Biochemist: The serine of the Asp-Ser-Leu motif stands out at this site. The target is a carrier domain-containing protein from Actinomycetes, and the binder is a 69-residue minibinder.

Target: MNGIEYEDFMAFMQRSLAADRPELADMPVGEFARCSLQDAGVDSLALTELVIRVNTRWGHEFSDRFLASPEIDVPARWWDQVAGSTHDFEKGDQ

Starting binder: PPAWLGPAGRREWWMAEFRMYMPIQNEVRRRAEEGLTRAGVRDPETRAAIVEAILQEGLDVLRVEKALQ

Predicted complex (target, then binder):
């Protein structure tokens, strides 16, 4: 389907946030993928910047529905959008 | 967010701010891309770099404005 790997996607998001949030730097990727970005200290402008960084890195434009959804708070939900909805190409629980 | 908000209210505030910021960024992106097209800038890497720089500049301004409040 696409050339994006789950581990690379999560590491990019985690690395992007870790510069100002040291507690995220050593967090296991599975824990990061399930965490609340708001609870991790990502404010609304930082969330906006993260969307822009992901769009730029991967060429993916998130739908207006996802951007308005509470699911934006959880990194695993971002992956679901980028990877599409096919089970053949998605890693993690199905 | 106002200090009197509970956790649910803080989440709603956070989402409301994000929903205000993202359409602005999307419109800035659209307009920047139109301008690059009119200017004859066709190289995808060059276009992406210029658009990202414009968007980051806007975010920097918003961060300063928010800090002054």
């Amino acid at each position: 389907m696409n050339g994006i790997e789950y581990e690379d996607f999560m590491a990019f998001m985690q690395r992007s946030l870790a510069a100002d949030r040291p507690e995220l730097a050593d967090m296991p990727v599975g824990e990061f993928a399930r965490c609340s970005l708001q609870d991790a200290g990502v404010d609304s402008l930082a969330l906006t910047e993260l969307v822009i960084r992901v769009n730029t890195r991967w060429g993916h434009e998130f739908s207006d529905r996802f951007l308005a959804s509470p699911e934006i708070d959880v990194p695993a939900r971002w992956w679901d959008q980028v990877a599409g909805s096919t089970h053949d190409f998605e890693k993690g629980d199905q | 967010p106002p200090a009197w908000l509970g956790p649910a209210g803080r989440r709603e505030w956070w989402m409301a701010e994000f929903r205000m910021y993202m359409p602005i960024q999307n419109e800035v992106r659209r307009r920047a891309e139109e301008g690059l097209t009119r200017a004859g800038v066709r190289d995808p890497e060059t276009r992406a770099a210029i658009v990202e720089a414009i968007l980051q500049e806007g975010l920097d301004v918003l961060r300063v404005e928010k800090a002054l409040q």

How do they meet?

Structural biologist: The binder's first helix lays Trp14, Phe18, Tyr21 and Met22 along the target helix carrying that serine, Ser44, while its second helix meets the target's Leu45 and Glu49. All structures and binding effects here are model predictions, and experiments might disagree.

Biochemist: Take the starting binder as our template, the design to beat. Tell me what isoleucine in place of Arg19 does to affinity.

Structural biologist: Lowers it sharply, by prediction. Arg19, on the first helix, rests against the target's Ala68, whereas the variant cannot be placed reliably. This spot may prefer a long side chain with a charged tip.

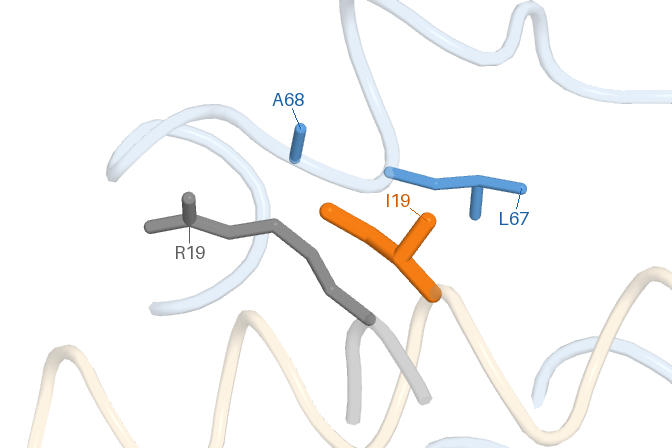
Isoleucine in place of Arg19 near the target's Leu67 and Ala68, with the old side chain gray, the new one orange and target residues blue. Here and below, any dashes link polar atoms that lie close in one sampled model; the description keeps to bonds found in a majority of the models.

Biochemist: Assuming a variant with glutamine in place of Arg63 were built, would it beat the template?

Structural biologist: Probably not; it is predicted to fall far short. From the second helix, Arg63 packs against the target's Leu45 and forms a salt bridge with its Glu49. Glutamine yields no dependable binding arrangement, plausibly because it lacks that charge.

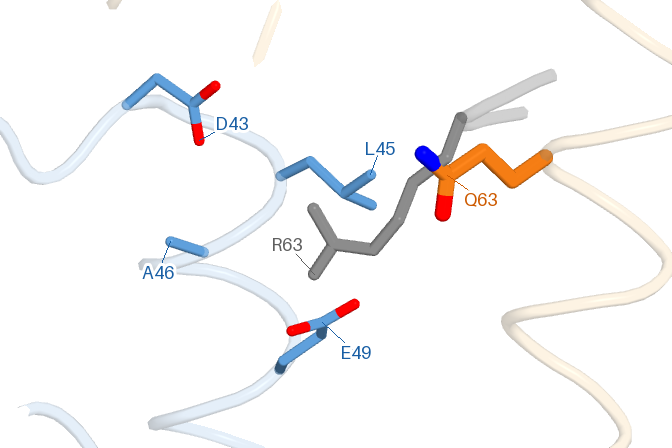
Glutamine in place of Arg63, with the target's Asp43, Leu45 and Glu49.

Biochemist: Should I expect lysine in place of Arg10, plus methionine in place of Leu59, to boost binding?

Structural biologist: No, expect a steep decline. Position 10 keeps its backbone hydrogen bond to the target's Gln38. Met59 retains leucine's contacts with the target's Thr48, Glu49 and Ile52 and adds Leu45, while the binder's Lys66 gains a salt bridge to Asp43. These contacts don't explain the loss.

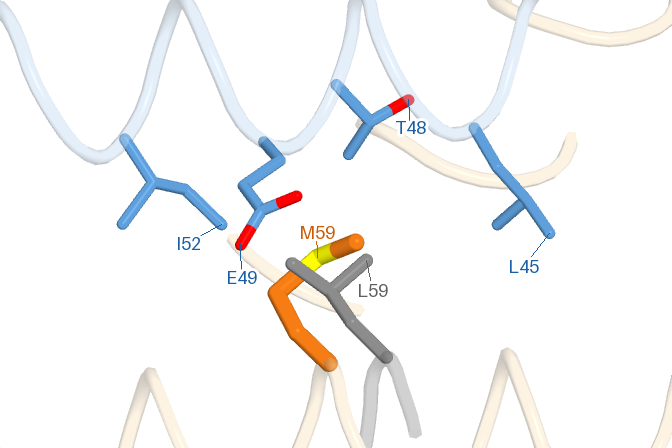
Methionine in place of Leu59, with the target's Leu45, Thr48, Glu49 and Ile52.

Biochemist: Tell me what tyrosine in place of Arg11, with histidine in place of Glu17, does to affinity.

Structural biologist: Computed affinity drops heavily. In the template, Arg11 bonds to the target's Gln38 and Asp73, and Glu17 hydrogen-bonds to its Ser44. The variant has no trustworthy placement, and either swap could be responsible.

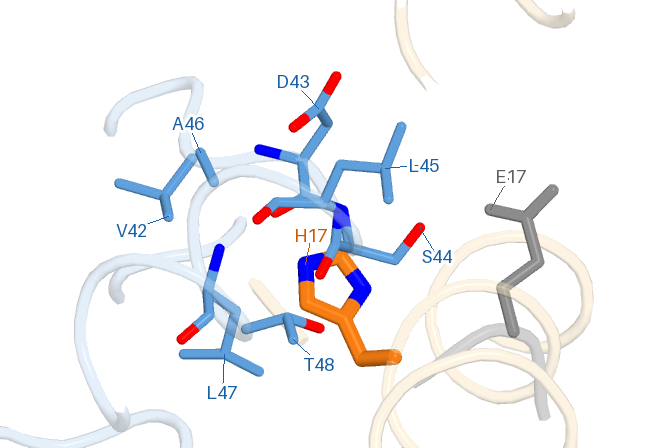
Histidine in place of Glu17, overlaid on the template's pose near the target's Ser44.

Biochemist: Would threonine in place of Arg10 beat the template?

Structural biologist: Probably not; it is modelled as weaker. The backbone hydrogen bond to the target's Gln38 fades to a glancing touch. That may contribute, though a backbone bond doesn't itself require arginine.

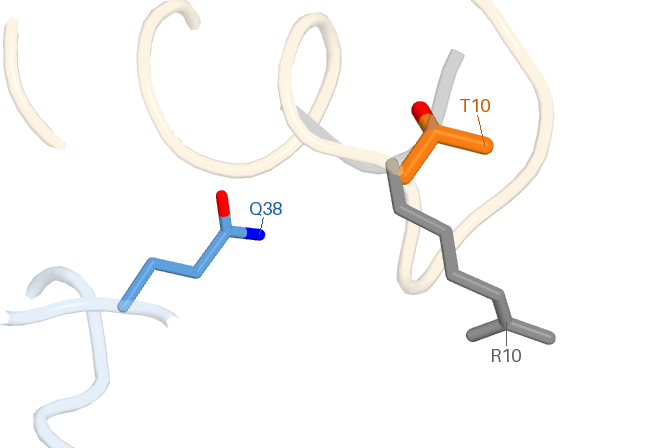
Threonine in place of Arg10, beside the target's Gln38.

Biochemist: Should I expect a boost from glutamate in place of Arg29?

Structural biologist: No, expect a large decline. Arg29, farther along the first helix, only grazes the target's Ile52 and Asn55, yet the variant finds no convincing pose. Perhaps the nearby target residue Glu61 favors a positive charge.

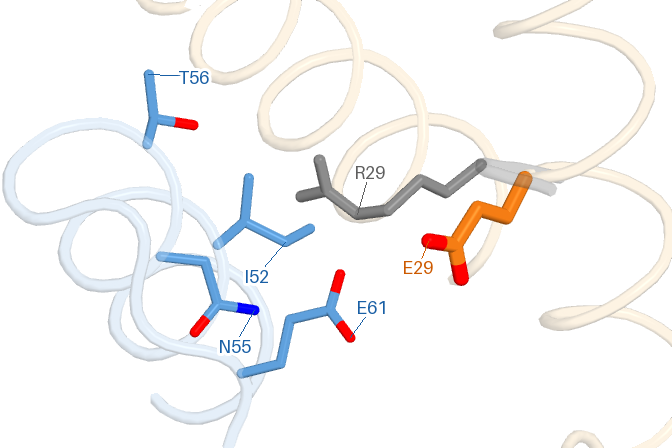
Glutamate in place of Arg29, overlaid on the template's pose near the target's Ile52, Asn55 and Glu61.

Biochemist: What does alanine in place of Arg11 do to affinity?

Structural biologist: Lowers it greatly in the prediction, leaving the pose uncertain. A methyl group can replace neither arginine's hydrogen bond to the target's Gln38 nor its salt bridge to Asp73. As a lone swap, it suggests this arginine matters.

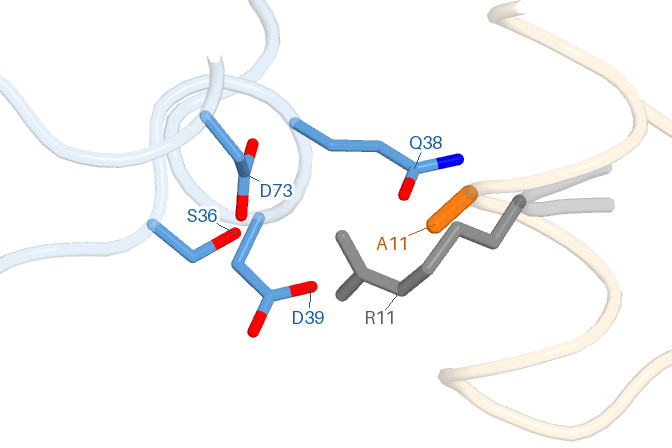
Alanine in place of Arg11, overlaid on the template's pose near the target's Gln38 and Asp73.

Biochemist: Assuming alanine in place of Arg11 came with valine in place of Glu17, would that beat the template?

Structural biologist: Probably not; it is expected to trail badly, again without a reliable pose. Valine's side chain cannot hydrogen-bond to the target's Ser44, but the alanine alone causes a large loss, so we learn little about position 17.

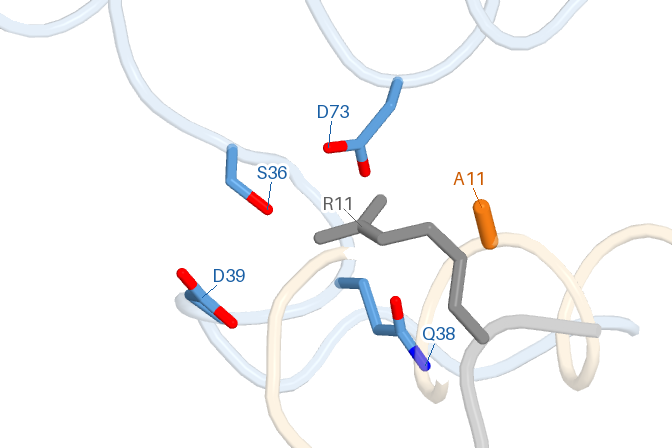
The paired variant's alanine in place of Arg11, overlaid on the template's pose near the target's Gln38 and Asp73.

Biochemist: Should I expect aspartate in place of Glu17, with phenylalanine in place of Tyr21, to help binding?

Structural biologist: No, expect a decline. Asp17 still hydrogen-bonds to the target's Ser44 and now packs against it too, and Phe21 covers Ser44, Leu45 and Thr48 just as tyrosine does. The shorter acid or missing hydroxyl could matter, but the contacts show no cause.

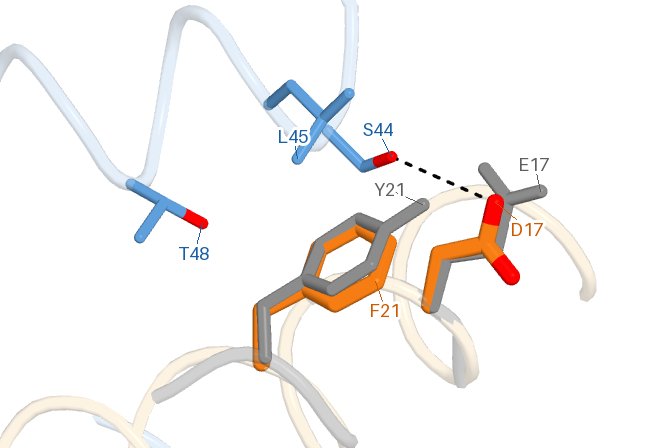
Aspartate in place of Glu17 and phenylalanine in place of Tyr21, with the target's Ser44, Leu45 and Thr48.

Biochemist: Tell me what lysine in place of Gln56 does to affinity.

Structural biologist: Lowers it, as modelled. Gln56, on the second helix, lies against the target's Glu49. Lysine might seem a natural partner for that acid, but it makes no lasting contact, possibly because the target's Arg53 is also close.

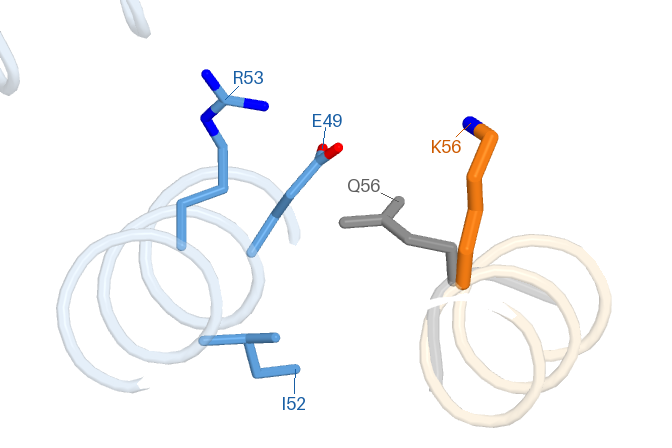
Lysine in place of Gln56, with the target's Glu49, Ile52 and Arg53.

Biochemist: If leucine in place of Asn26 were built, would it beat the template?

Structural biologist: Most likely, yes; predicted binding improves, and this becomes the template. The residue sits at the interface's rim, where asparagine brushes the target's Leu67 and leucine brushes its Asn55. Elsewhere, the binder's Met22 gains the target's Ile52 and Gln25 gains Thr48, while the binder's Glu52 loses Thr56 and Leu59 loses Ile52. Leucine favors helices, so it may act by settling the first helix.

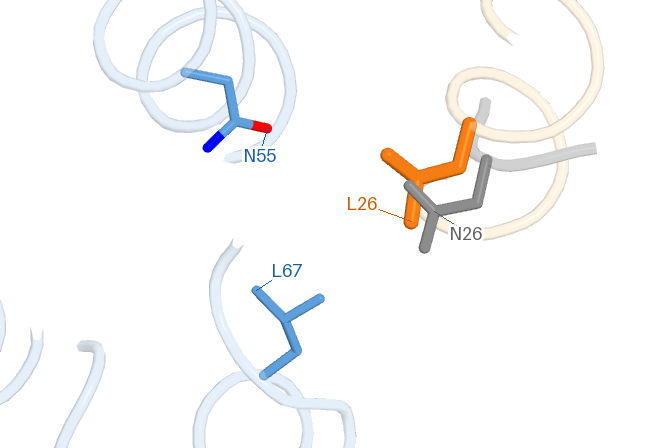
Leucine in place of Asn26, with the target's Asn55 and Leu67.

Biochemist: Should I expect a boost from alanine in place of Arg10 and glutamate in place of Gln56?

Structural biologist: No, expect a large drop. Ala10 preserves the backbone bond to the target's Gln38. Gln56 only skims the target's Glu49 and Arg53 in this template, and glutamate holds no steady contact. Both swaps make the binder more negative, which may suit this acidic target poorly.

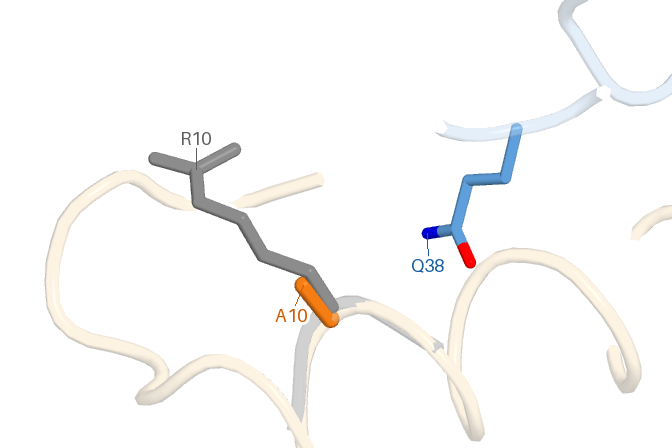
Alanine in place of Arg10, beside the target's Gln38.

Biochemist: Tell me what methionine in place of Arg19 does to affinity.

Structural biologist: Lowers it a great deal, by computation. Methionine packs against the target's Ala68, which arginine now scarcely reaches, so the contacts don't account for it. As with isoleucine, the lost charge is a suspect.

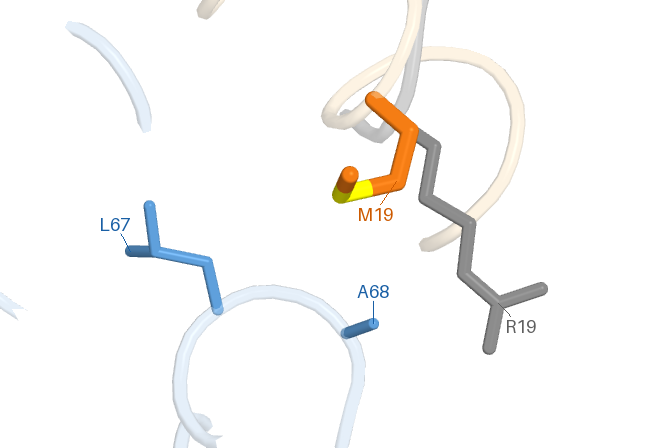
Methionine in place of Arg19, with the target's Leu67 and Ala68.

Biochemist: Would asparagine in place of Arg10, plus valine in place of Arg29, beat the template?

Structural biologist: Probably not; it is predicted to bind far more weakly. Asn10 keeps the backbone bond to the target's Gln38. Arg29 now hydrogen-bonds to the target's Asn55 and pairs with Glu61, whereas valine merely grazes Ile52. That loss fits the glutamate result, though the asparagine may share the blame.

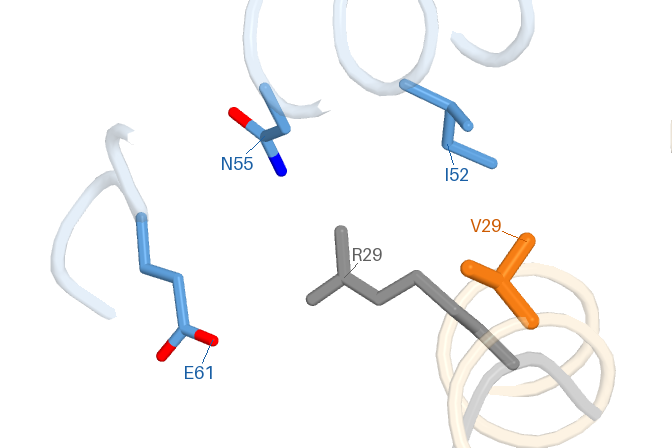
Valine in place of Arg29, with the target's Ile52, Asn55 and Glu61.

Biochemist: Should I expect phenylalanine in place of Arg11 to boost binding?

Structural biologist: No, expect a decline. The ring lies against the target's Gln38, Pro70 and Asp73, but arginine's salt bridge to Asp73 is gone. Packing apparently cannot make up for it.

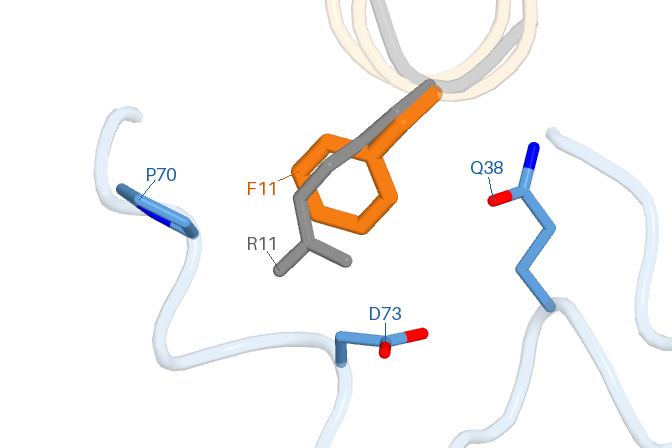
Phenylalanine in place of Arg11, with the target's Gln38, Pro70 and Asp73.

Biochemist: Tell me what valine in place of Gln25, with arginine in place of Glu33, does to affinity.

Structural biologist: Raises it, in the prediction, and both swaps enter the template. Valine meets the target's Thr48 and Ile52 as glutamine does, but with a wholly nonpolar side chain. Position 33 makes no steady contact either way, though arginine may complement the target's overall negative charge. The binder's Met15 and Leu55 let go of the target's Ala68 and Ile52, respectively. Neither swap can be credited alone.

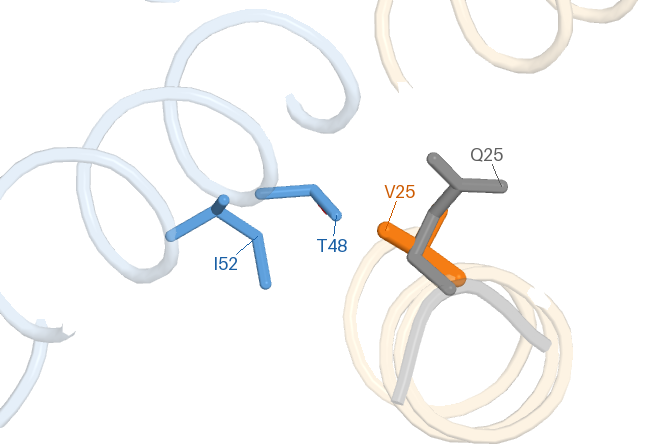
Valine in place of Gln25, with the target's Thr48 and Ile52.

Biochemist: Assuming tyrosine in place of Arg19 were built, would it beat that template?

Structural biologist: Probably not; its computed binding is weaker. Arg19 here hydrogen-bonds to the backbone of the target's Ala68, while tyrosine simply leans on that residue. Every uncharged replacement loses ground, suggesting the charged tip matters.

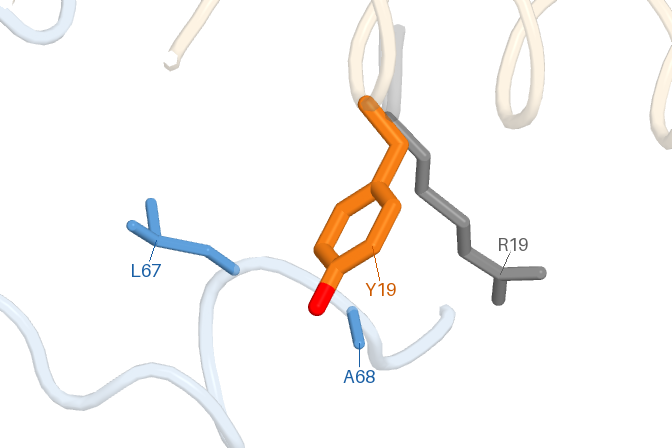
Tyrosine in place of Arg19, with the target's Leu67 and Ala68.

Biochemist: Should I expect a boost from valine in place of Arg63?

Structural biologist: No, expect a decline. Valine keeps the packing against the target's Leu45 but loses arginine's salt bridge, now made with Asp43. Like glutamine, it points to a need for positive charge.

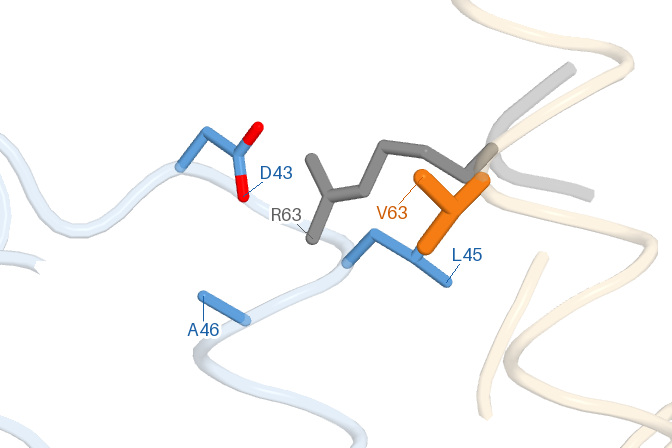
Valine in place of Arg63, with the target's Asp43, Leu45 and Ala46.

Biochemist: Which design comes out best?

Structural biologist: The one carrying Val25, Leu26 and Arg33. It is predicted to bind far better than the starting binder, with a confidently modelled interface.

Final binder: PPAWLGPAGRREWWMAEFRMYMPIVLEVRRRAREGLTRAGVRDPETRAAIVEAILQEGLDVLRVEKALQ

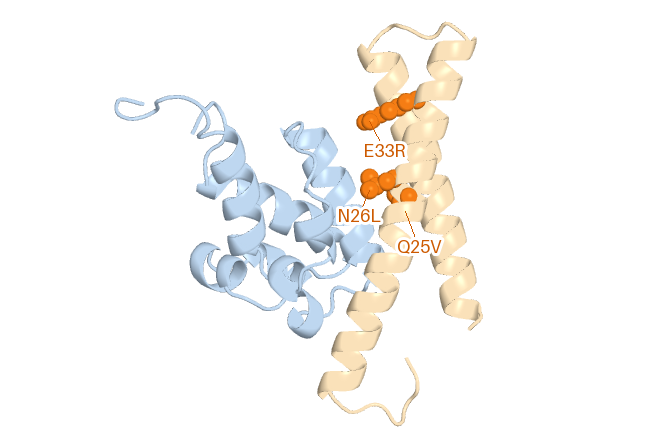
The final complex, with the target pale blue, the binder pale orange and side chains that differ from the start as orange spheres.

Biochemist: So what does this target want from a binder?

Structural biologist: The predictions favor a nonpolar stripe bordered by arginines. The binder's Trp14, Phe18, Tyr21, Met22 and Val25 cover the target from Ser44 to Ile52, with Met15 on Ile72 and Leu62 on Leu45, although the roles of positions 14, 15, 18, 22 and 62 rest on contacts alone. Glu17 supplies a hydrogen bond to the target's Ser44. Leucine is favored at binder position 26, and valine at 25 together with arginine at 33.

Around that stripe, the predictions favor keeping the binder's Arg10 by the target's Gln38, Arg19 by Ala68, Arg29 by Asn55 and Glu61, and Arg63 by Asp43. Arg11 is favored too, though in the final model it only packs against the target's Gln38. Avoid lysine at binder position 56, and avoid trading those arginines for neutral or acidic side chains, even ones that add packing.